# Mutating a helical minibinder against a nucleotidyltransferase domain

The starting design was a 71-residue minibinder that laid its first two helices against a mostly helical patch of its target, a polymerase beta nucleotidyltransferase domain-containing protein from Eubacteriales. All structures and binding effects described here were predicted by computer, and none was measured in a lab.

Target sequence: MEREKLGRYLAAKPNILFAFLFGSWARGDAREDSDVDIAVYLKDRDYDILEYLDWKRDLEEICGRTVDLAILNEATPLLKYQVYLDGVLLFSKDDILASNFLVRALFEYEDIRPYLELTYKRMIERIRQEVKGNGETGSTSETAGAT

Starting binder: SKLKKKIIEAAKKQLKRAKESGKAIYYYIVLLILKGIAEDPSEVDKVLKEVGTKPKEEIEKLIKELIKKYE

Folding the sequences together gives this model.
């Protein structure tokens, strides 16, 4: 596995702040013909699709096989959690940013989120009892009605 | 609680990765997991500030002390 070469290539890209190898190659259970799963986090999430395709092509040349290149800025919670679980760091320009990202992925996916939501639900239940009010189905990241 | 115990186990697993790799990012990951359940997050912030300036063995000792306290 050309992990150091992958890391040097990606680190040279101004818009890539950190990157992980994940999936079967990171776990050590890849087959000879398994795709290489690589995840990157971008400084500017409004990236150029042609630049993305150039990265993918160059990574495939380094690996000698197909690369699945994921953009963490837009990744699903499941994918982010998978990178947290078995991701191998290829490089990082900011270890604090990368570690905060992964720990947030853990809390958003694992059971701690229901624990945090229980605290929020208890607060909302008190408000409803005081107002004798209707239930709420809020789901947001920042304001009243969050989930 | 079950959730707190699960998060403590996650911290222990990441501490093992930190020790095996020696990479600072895994020490940050462990400490940030613990900060998420800490009654007093400033205890964890003090250790976070020392990652990269103190020996990794000392950081590991401090992490183990935090884990024992939060268990």
């Amino acid at each position: 596995m050309e992990r150091e070469k992958l890391g040097r290539y990606l680190a040279a890209k101004p818009n890539i702040l950190f990157a992980f190898l994940f999936g079967s190659w990171a776990r050590g259970d890849a087959r000879e013909d398994s795709d290489v799963d690589i995840a990157v986090y971008l400084k500017d999430r409004d990236y150029d699709i042609l630049e993305y395709l150039d990265w993918k092509r160059d990574l495939e040349e380094i690996c000698g096989r197909t690369v699945d290149l994921a953009i963490l800025n837009e990744a699903t919670p499941l994918l982010k959690y998978q990178v947290y679980l078995d991701g191998v760091l290829l490089f990082s320009k900011d270890d604090i940013l990368a570690s905060n990202f992964l720990v947030r992925a853990l809390f958003e996916y694992e059971d701690i989120r229901p624990y945090l939501e229980l605290t929020y639900k208890r607060m909302i239940e008190r408000i409803r009892q005081e107002v004798k009010g209707n239930g709420e189905t809020g789901s947001t990241s920042e304001t009243a009605g969050a989930t | 609680s079950k959730l707190k115990k699960k998060i403590i186990e996650a911290a222990k697993k990441q501490l093992k990765r930190a020790k095996e790799s020696g990479k600072a990012i895994y020490y940050y990951i462990v400490l940030l997991i613990l900060k998420g359940i800490a009654e007093d997050p400033s205890e964890v912030d003090k250790v976070l500030k020392e990652v990269g300036t103190k020996p990794k063995e000392e950081i590991e000792k401090l992490i183990k002390e935090l884990i024992k306290k939060y268990e």

On the binder's first helix, Lys6 formed a salt bridge with target Glu110, Ile7 touched Phe107, and Arg17 hydrogen-bonded to the target backbone. The second helix set Ile25, Ile29, Leu32 and Ile33 along a surface including target Leu89, Ser99, Val103 and Leu106.

Each candidate was built from the current lead, the best design up to that point. Mutated positions always belong to the binder.

## Gly36Ala

Gly36, on the second helix, only grazed target Phe107. Relative to the starting design, adding a methyl group was predicted to weaken the association greatly. No reliable pose emerged, and the original light contact does not explain so large an effect.

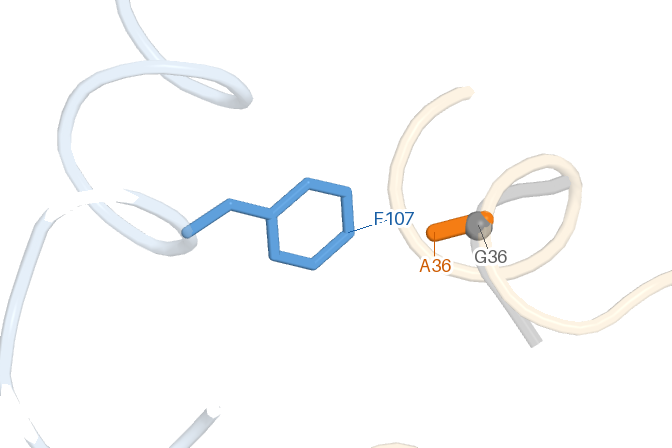
Gly36Ala beside target Phe107, with the old residue in gray, the new one in orange and the target in blue. These views use one predicted model apiece and draw its polar contacts as dashes; the discussion ignores those that don't recur across predictions.

## Gln14Ile

Gln14, on the first helix, rested against target Tyr84. The binder bearing Gln14Ile fell far short of the lead in the predictions and had no dependable placement. A rigid, branched side chain with no polar tip may be a poor substitute for glutamine here.

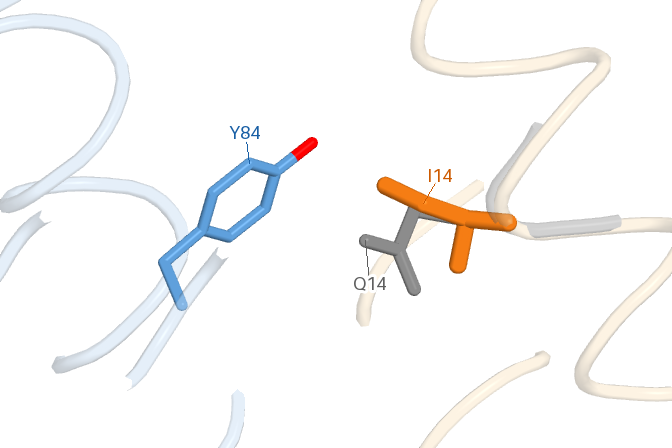
Gln14Ile near target Tyr84, overlaid on the earlier design's pose.

## Ile25Tyr

Ile25, early in the second helix, sat against target Leu89, Asp95, Ala98 and Ser99. Versus the lead, Ile25Tyr was predicted to bind much worse.

Tyrosine made a backbone hydrogen bond with Ser99 but lost Asp95, and binder Arg17 lost its bonds to Tyr84 and Leu85. The hydroxyl may have been hard to accommodate in this partly greasy site.

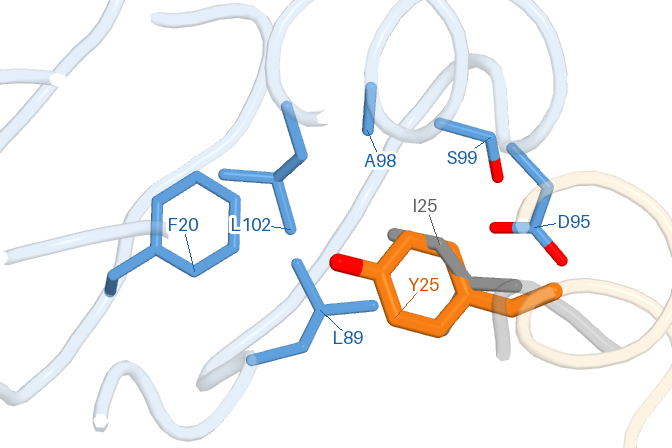
Ile25Tyr among target Phe20, Leu89, Asp95, Ala98, Ser99 and Leu102.

## Lys23Arg

Lys23, in the loop between the first two helices, just brushed target Leu89. Lys23Arg left the predicted association about the same and was not kept. Arginine offered the same charge and the same faint contact, although binder Arg17 lost its bond to Leu85.

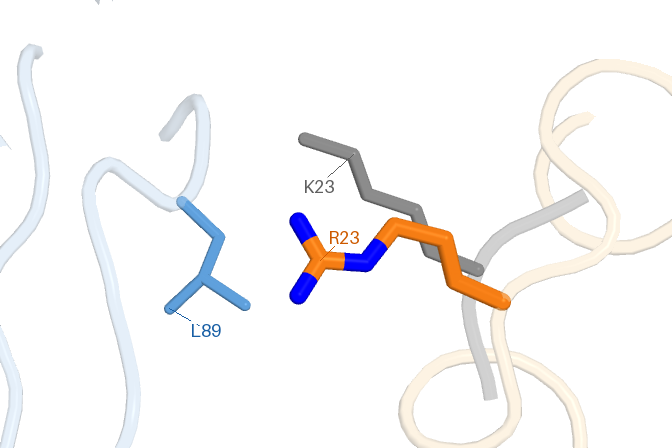
Lys23Arg next to target Leu89.

## Arg17His, Lys23Arg, Ile29Met and Ile33Leu

Arg17 bonded to the backbone of target Tyr84, Leu85 and Gly87, and Lys23 skimmed Leu89. Ile29 touched Ser99 and Val103, while Ile33 met Tyr84, Val103 and Leu106.

This candidate underperformed the lead by a wide predicted margin, with no trustworthy pose. Lys23Arg had been neutral alone, so suspicion falls on the other mutations, whose effects cannot be separated.

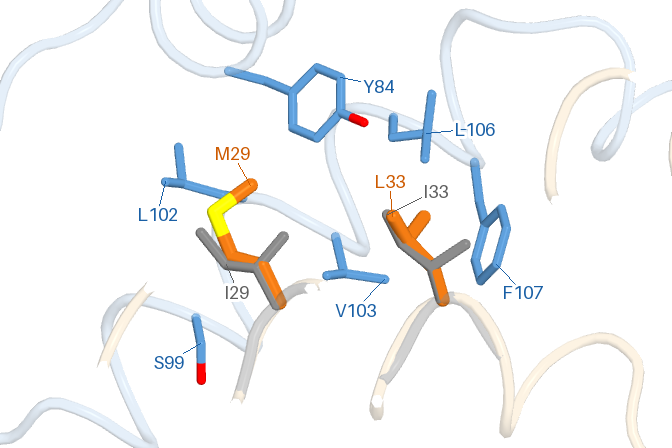
Ile29Met and Ile33Leu near target Tyr84, Ser99, Val103 and Leu106, overlaid on the earlier pose.

## Ile25Phe

This candidate put a plain aromatic ring where Ile25 met target Leu89, Asp95, Ala98 and Ser99. It was predicted to bind better and became the current lead.

Phenylalanine kept those partners and also reached Phe20 and Leu102. Binder Tyr26 gained a bond to the Leu89 backbone and Ile37 met Phe107, while Arg17 lost its bonds to Tyr84 and Leu85, and Ile29 left Val103. The ring probably filled the hydrophobic site more fully, without the burden of tyrosine's hydroxyl.

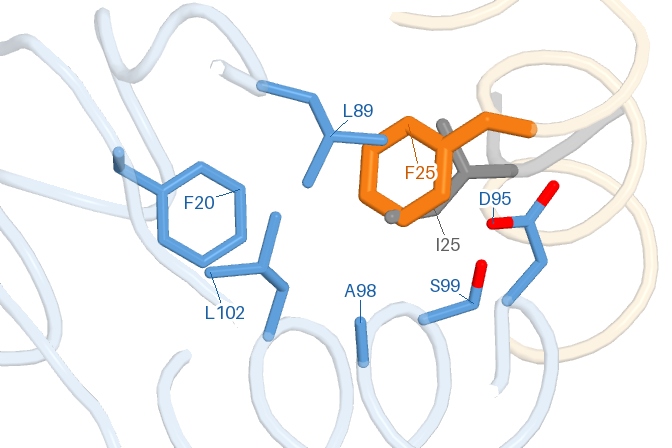
Ile25Phe among target Phe20, Leu89, Asp95, Ala98, Ser99 and Leu102.

## Ile7Phe, Lys23Asn, Phe25Leu and Lys64Glu

Ile7 lay against target Leu106 and Phe107, and Phe25 occupied the site around Phe20 and Leu102. Neither Lys23 nor Lys64, on the fourth helix, made a lasting contact. Together, the mutations sharply weakened the modelled association.

Phe7 added Glu110 and Asn23 grazed Leu89 and Asp95, but Leu25 no longer reached Asp95 or Leu102. Binder Tyr26 also lost its Leu89 bond. Shrinking residue 25 is a plausible cause, though it was not isolated.

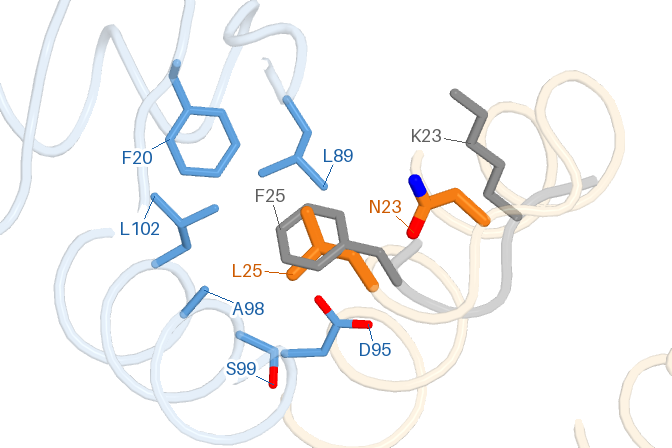
Phe25Leu and Lys23Asn near target Phe20, Leu89, Asp95 and Leu102.

## Tyr26Asp

Tyr26, on the second helix, hydrogen-bonded to the backbone of target Leu89. The binder bearing Tyr26Asp did far worse than the lead in the predictions and found no credible pose. A short, charged side chain may be costly beside backbone carbonyls and nonpolar residues.

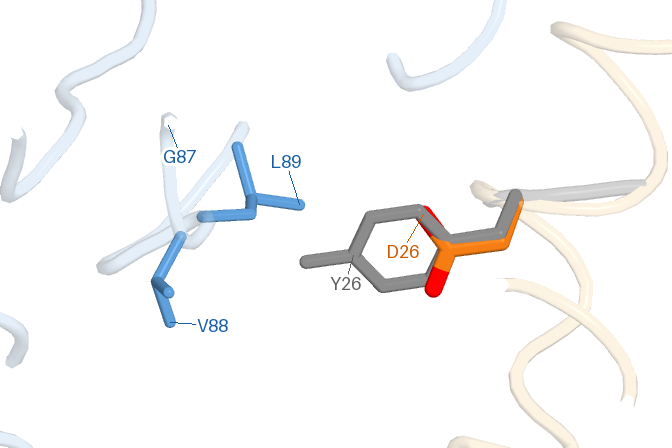
Tyr26Asp near target Gly87, Val88 and Leu89, overlaid on the earlier pose.

## Phe25Tyr, Ile29Val, Ile33Tyr and Gly36Thr

Along the second helix, Phe25 filled its site and Ile29 touched target Ser99. Ile33 contacted Tyr84, Val103 and Leu106, and Gly36 skimmed Phe107.

Versus the lead, this set was expected to bind much worse, and its placement was unresolved. Tyrosine at 25 had already fared badly alone, but any of the others could have contributed.

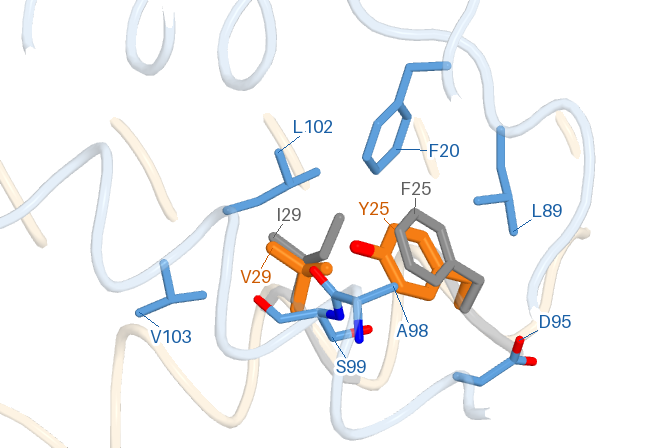
Phe25Tyr and Ile29Val near target Phe20, Leu89, Ser99 and Leu102, overlaid on the earlier pose.

## Ile7Trp

Ile7 nestled against target Leu106 and Phe107. Relative to the lead, Ile7Trp weakened the predicted association.

Tryptophan added Glu110, binder Lys6 formed a salt bridge to that residue, and Gln14 bonded to Tyr84. On the second helix, however, Phe25 lost Asp95, Ile33 lost Tyr84 and Ile37 lost Phe107. The bulky ring may have favored one helix at the other's expense.

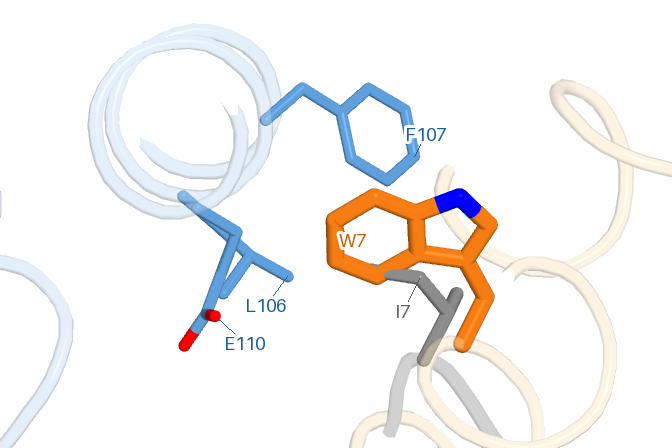
Ile7Trp beside target Leu106, Phe107 and Glu110.

## Tyr26Arg, Leu32Phe, Gly36Asp and Ile37Leu

Tyr26 bonded to target Leu89, and Leu32 lay over Ser99, Asn100 and Val103. Ile37 touched Phe107, as did Gly36 more faintly.

The binder bearing these mutations trailed the lead badly in the predictions, with no convincing pose. New charges beside nonpolar residues or extra bulk at 32 might be responsible, but this candidate cannot tell us which.

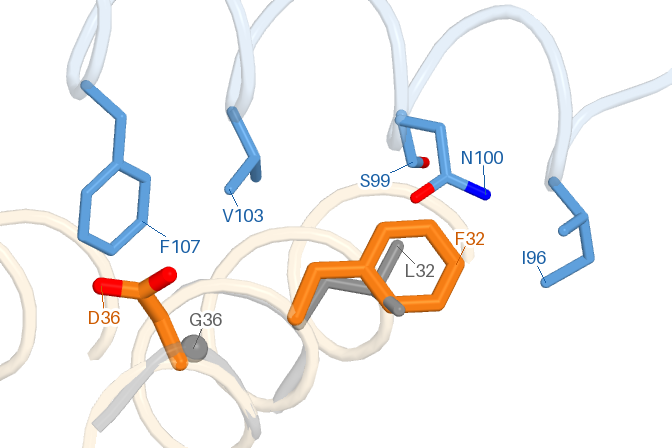
Leu32Phe and Gly36Asp near target Ser99, Asn100, Val103 and Phe107, overlaid on the earlier pose.

## Ile33Met

Ile33 pressed against target Tyr84, Val103 and Leu106. Versus the lead, Ile33Met was predicted to bind far worse.

Methionine kept the same partners, and binder Lys6 gained a salt bridge to Glu110. Yet Gln14 lost Tyr84, Phe25 lost Asp95 and Tyr26 lost its Leu89 bond. Isoleucine's compact, branched shape may help seat the surrounding residues.

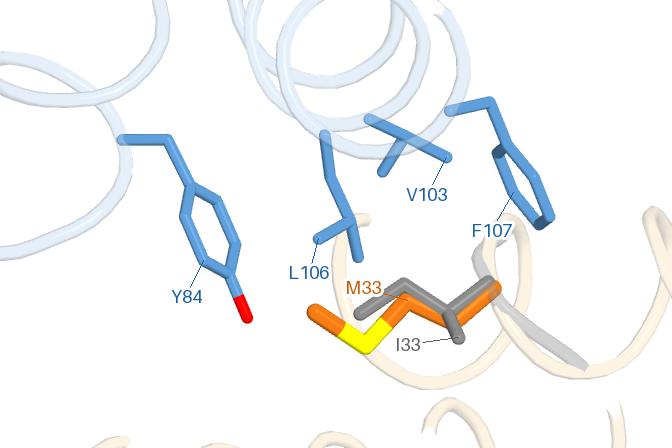
Ile33Met among target Tyr84, Val103, Leu106 and Phe107.

## Lys6Asn

In the current lead, Lys6 sat close to target Arg113, another positive charge. Lys6Asn strengthened the predicted association and was carried forward as the new lead.

Asparagine lay against Glu110 and hydrogen-bonded to it. A neutral amide could plausibly engage the glutamate without being repelled by the nearby arginine.

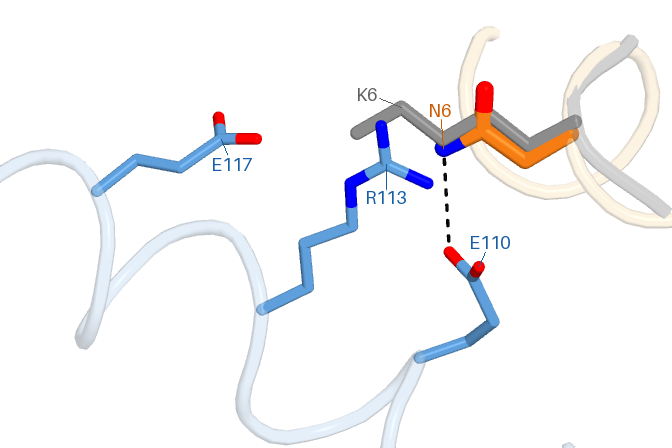
Lys6Asn with target Glu110, Arg113 and Glu117.

## Tyr28Arg, Ile29Leu, Gly36Arg and Lys61Glu

Tyr28 leaned on target Asp95 and Ile96, Ile29 touched Ser99, and Gly36 grazed Phe107. Lys61, on the fourth helix, had no regular partner. The binder bearing these mutations outperformed the lead in the predictions and replaced it.

Arg28 only brushed Asp95, Leu29 met Leu102, and Arg36 stretched across Val103 and Phe107. Glu61 stayed clear of the target. Binder Arg17 gained contact with Asp86 and Tyr26 bonded to Gly87, while Leu32 left Asn100 and Val103, and Phe25 lost a backbone bond to Ser99.

The new packing may have helped, but no single mutation can take the credit. Arginine's presence at 36 does suggest that alanine's poor showing was not simply a lack of room.

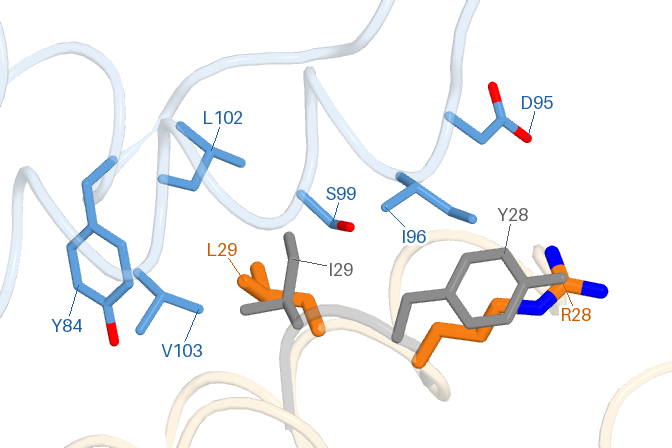
Ile29Leu and Tyr28Arg near target Asp95, Ile96, Ser99 and Leu102.

## Tyr26Leu

Tyr26 now bonded to the backbone of both target Gly87 and Leu89. Versus the lead, Tyr26Leu was predicted to bind about equally well, and tyrosine stayed.

Leucine made no persistent contact, and binder Phe25 lost Asp95. The tyrosine's bonds therefore seemed dispensable in this lead, hinting that aspartate's earlier penalty came from its charge or shape.

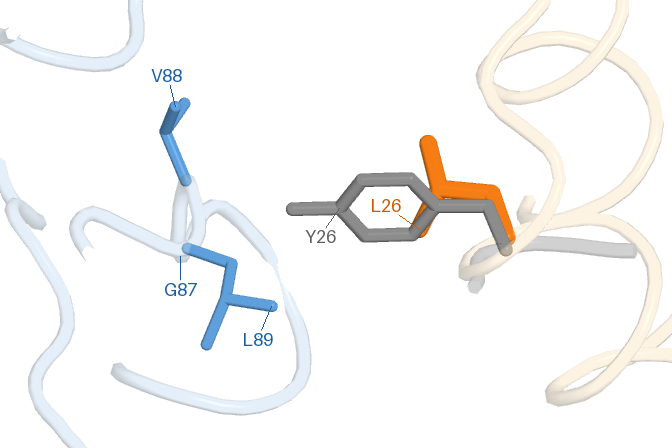
Tyr26Leu beside target Gly87, Val88 and Leu89.

## Arg17Tyr

Arg17 lay against target Asp86 and bonded to the Gly87 backbone. Relative to the lead, Arg17Tyr was predicted to weaken the association. Tyrosine kept the Gly87 bond but lost Asp86, so a long, positive side chain probably suits this acidic spot better.

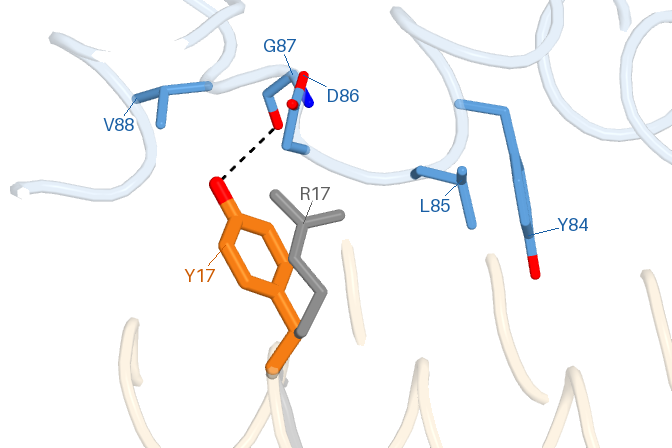
Arg17Tyr near target Tyr84, Asp86 and Gly87.

## The final design

The best design combined Lys6Asn, Ile25Phe, Tyr28Arg, Ile29Leu, Gly36Arg and Lys61Glu. It was predicted to bind far better than the start, with a confidently modelled interface.

Final binder: SKLKKNIIEAAKKQLKRAKESGKAFYYRLVLLILKRIAEDPSEVDKVLKEVGTKPKEEIEELIKELIKKYE

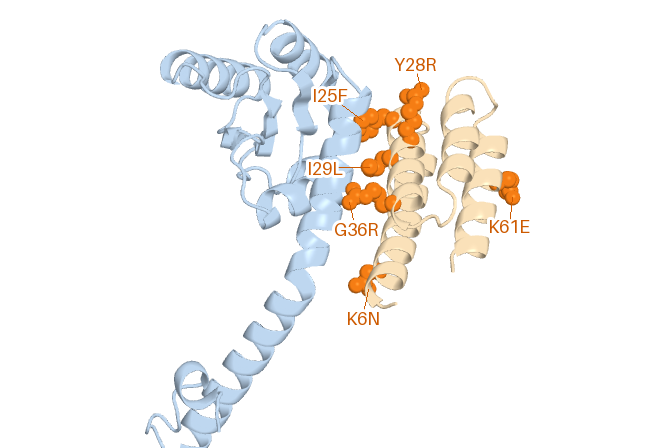
The final complex, with the target in pale blue, the binder in pale orange and side chains that differ from the start as orange spheres.

## What this target wants from a binder

On the binder's second helix, the predictions favor phenylalanine at 25, filling the site around target Phe20, Leu89 and Leu102, and isoleucine at 33 against Tyr84 and Leu106. Leu29 on target Leu102 and Arg36 across Val103 and Phe107 extend this packing, although they were supported only as part of a group. Position 26 accepted tyrosine or leucine.

On the first helix, the predictions favor neutral, polar Asn6 beside target Glu110, modestly sized Ile7 on Leu106 and Phe107, Gln14 at Tyr84, and positive Arg17 by Asp86 and Gly87.

They argue against a positive charge at 6, tryptophan at 7, isoleucine at 14, tyrosine at 17 or 25, aspartate at 26, methionine at 33 and alanine at 36. Keeping or adding local contacts was not enough, since several lower-ranked candidates did so while losing contacts elsewhere along the interface.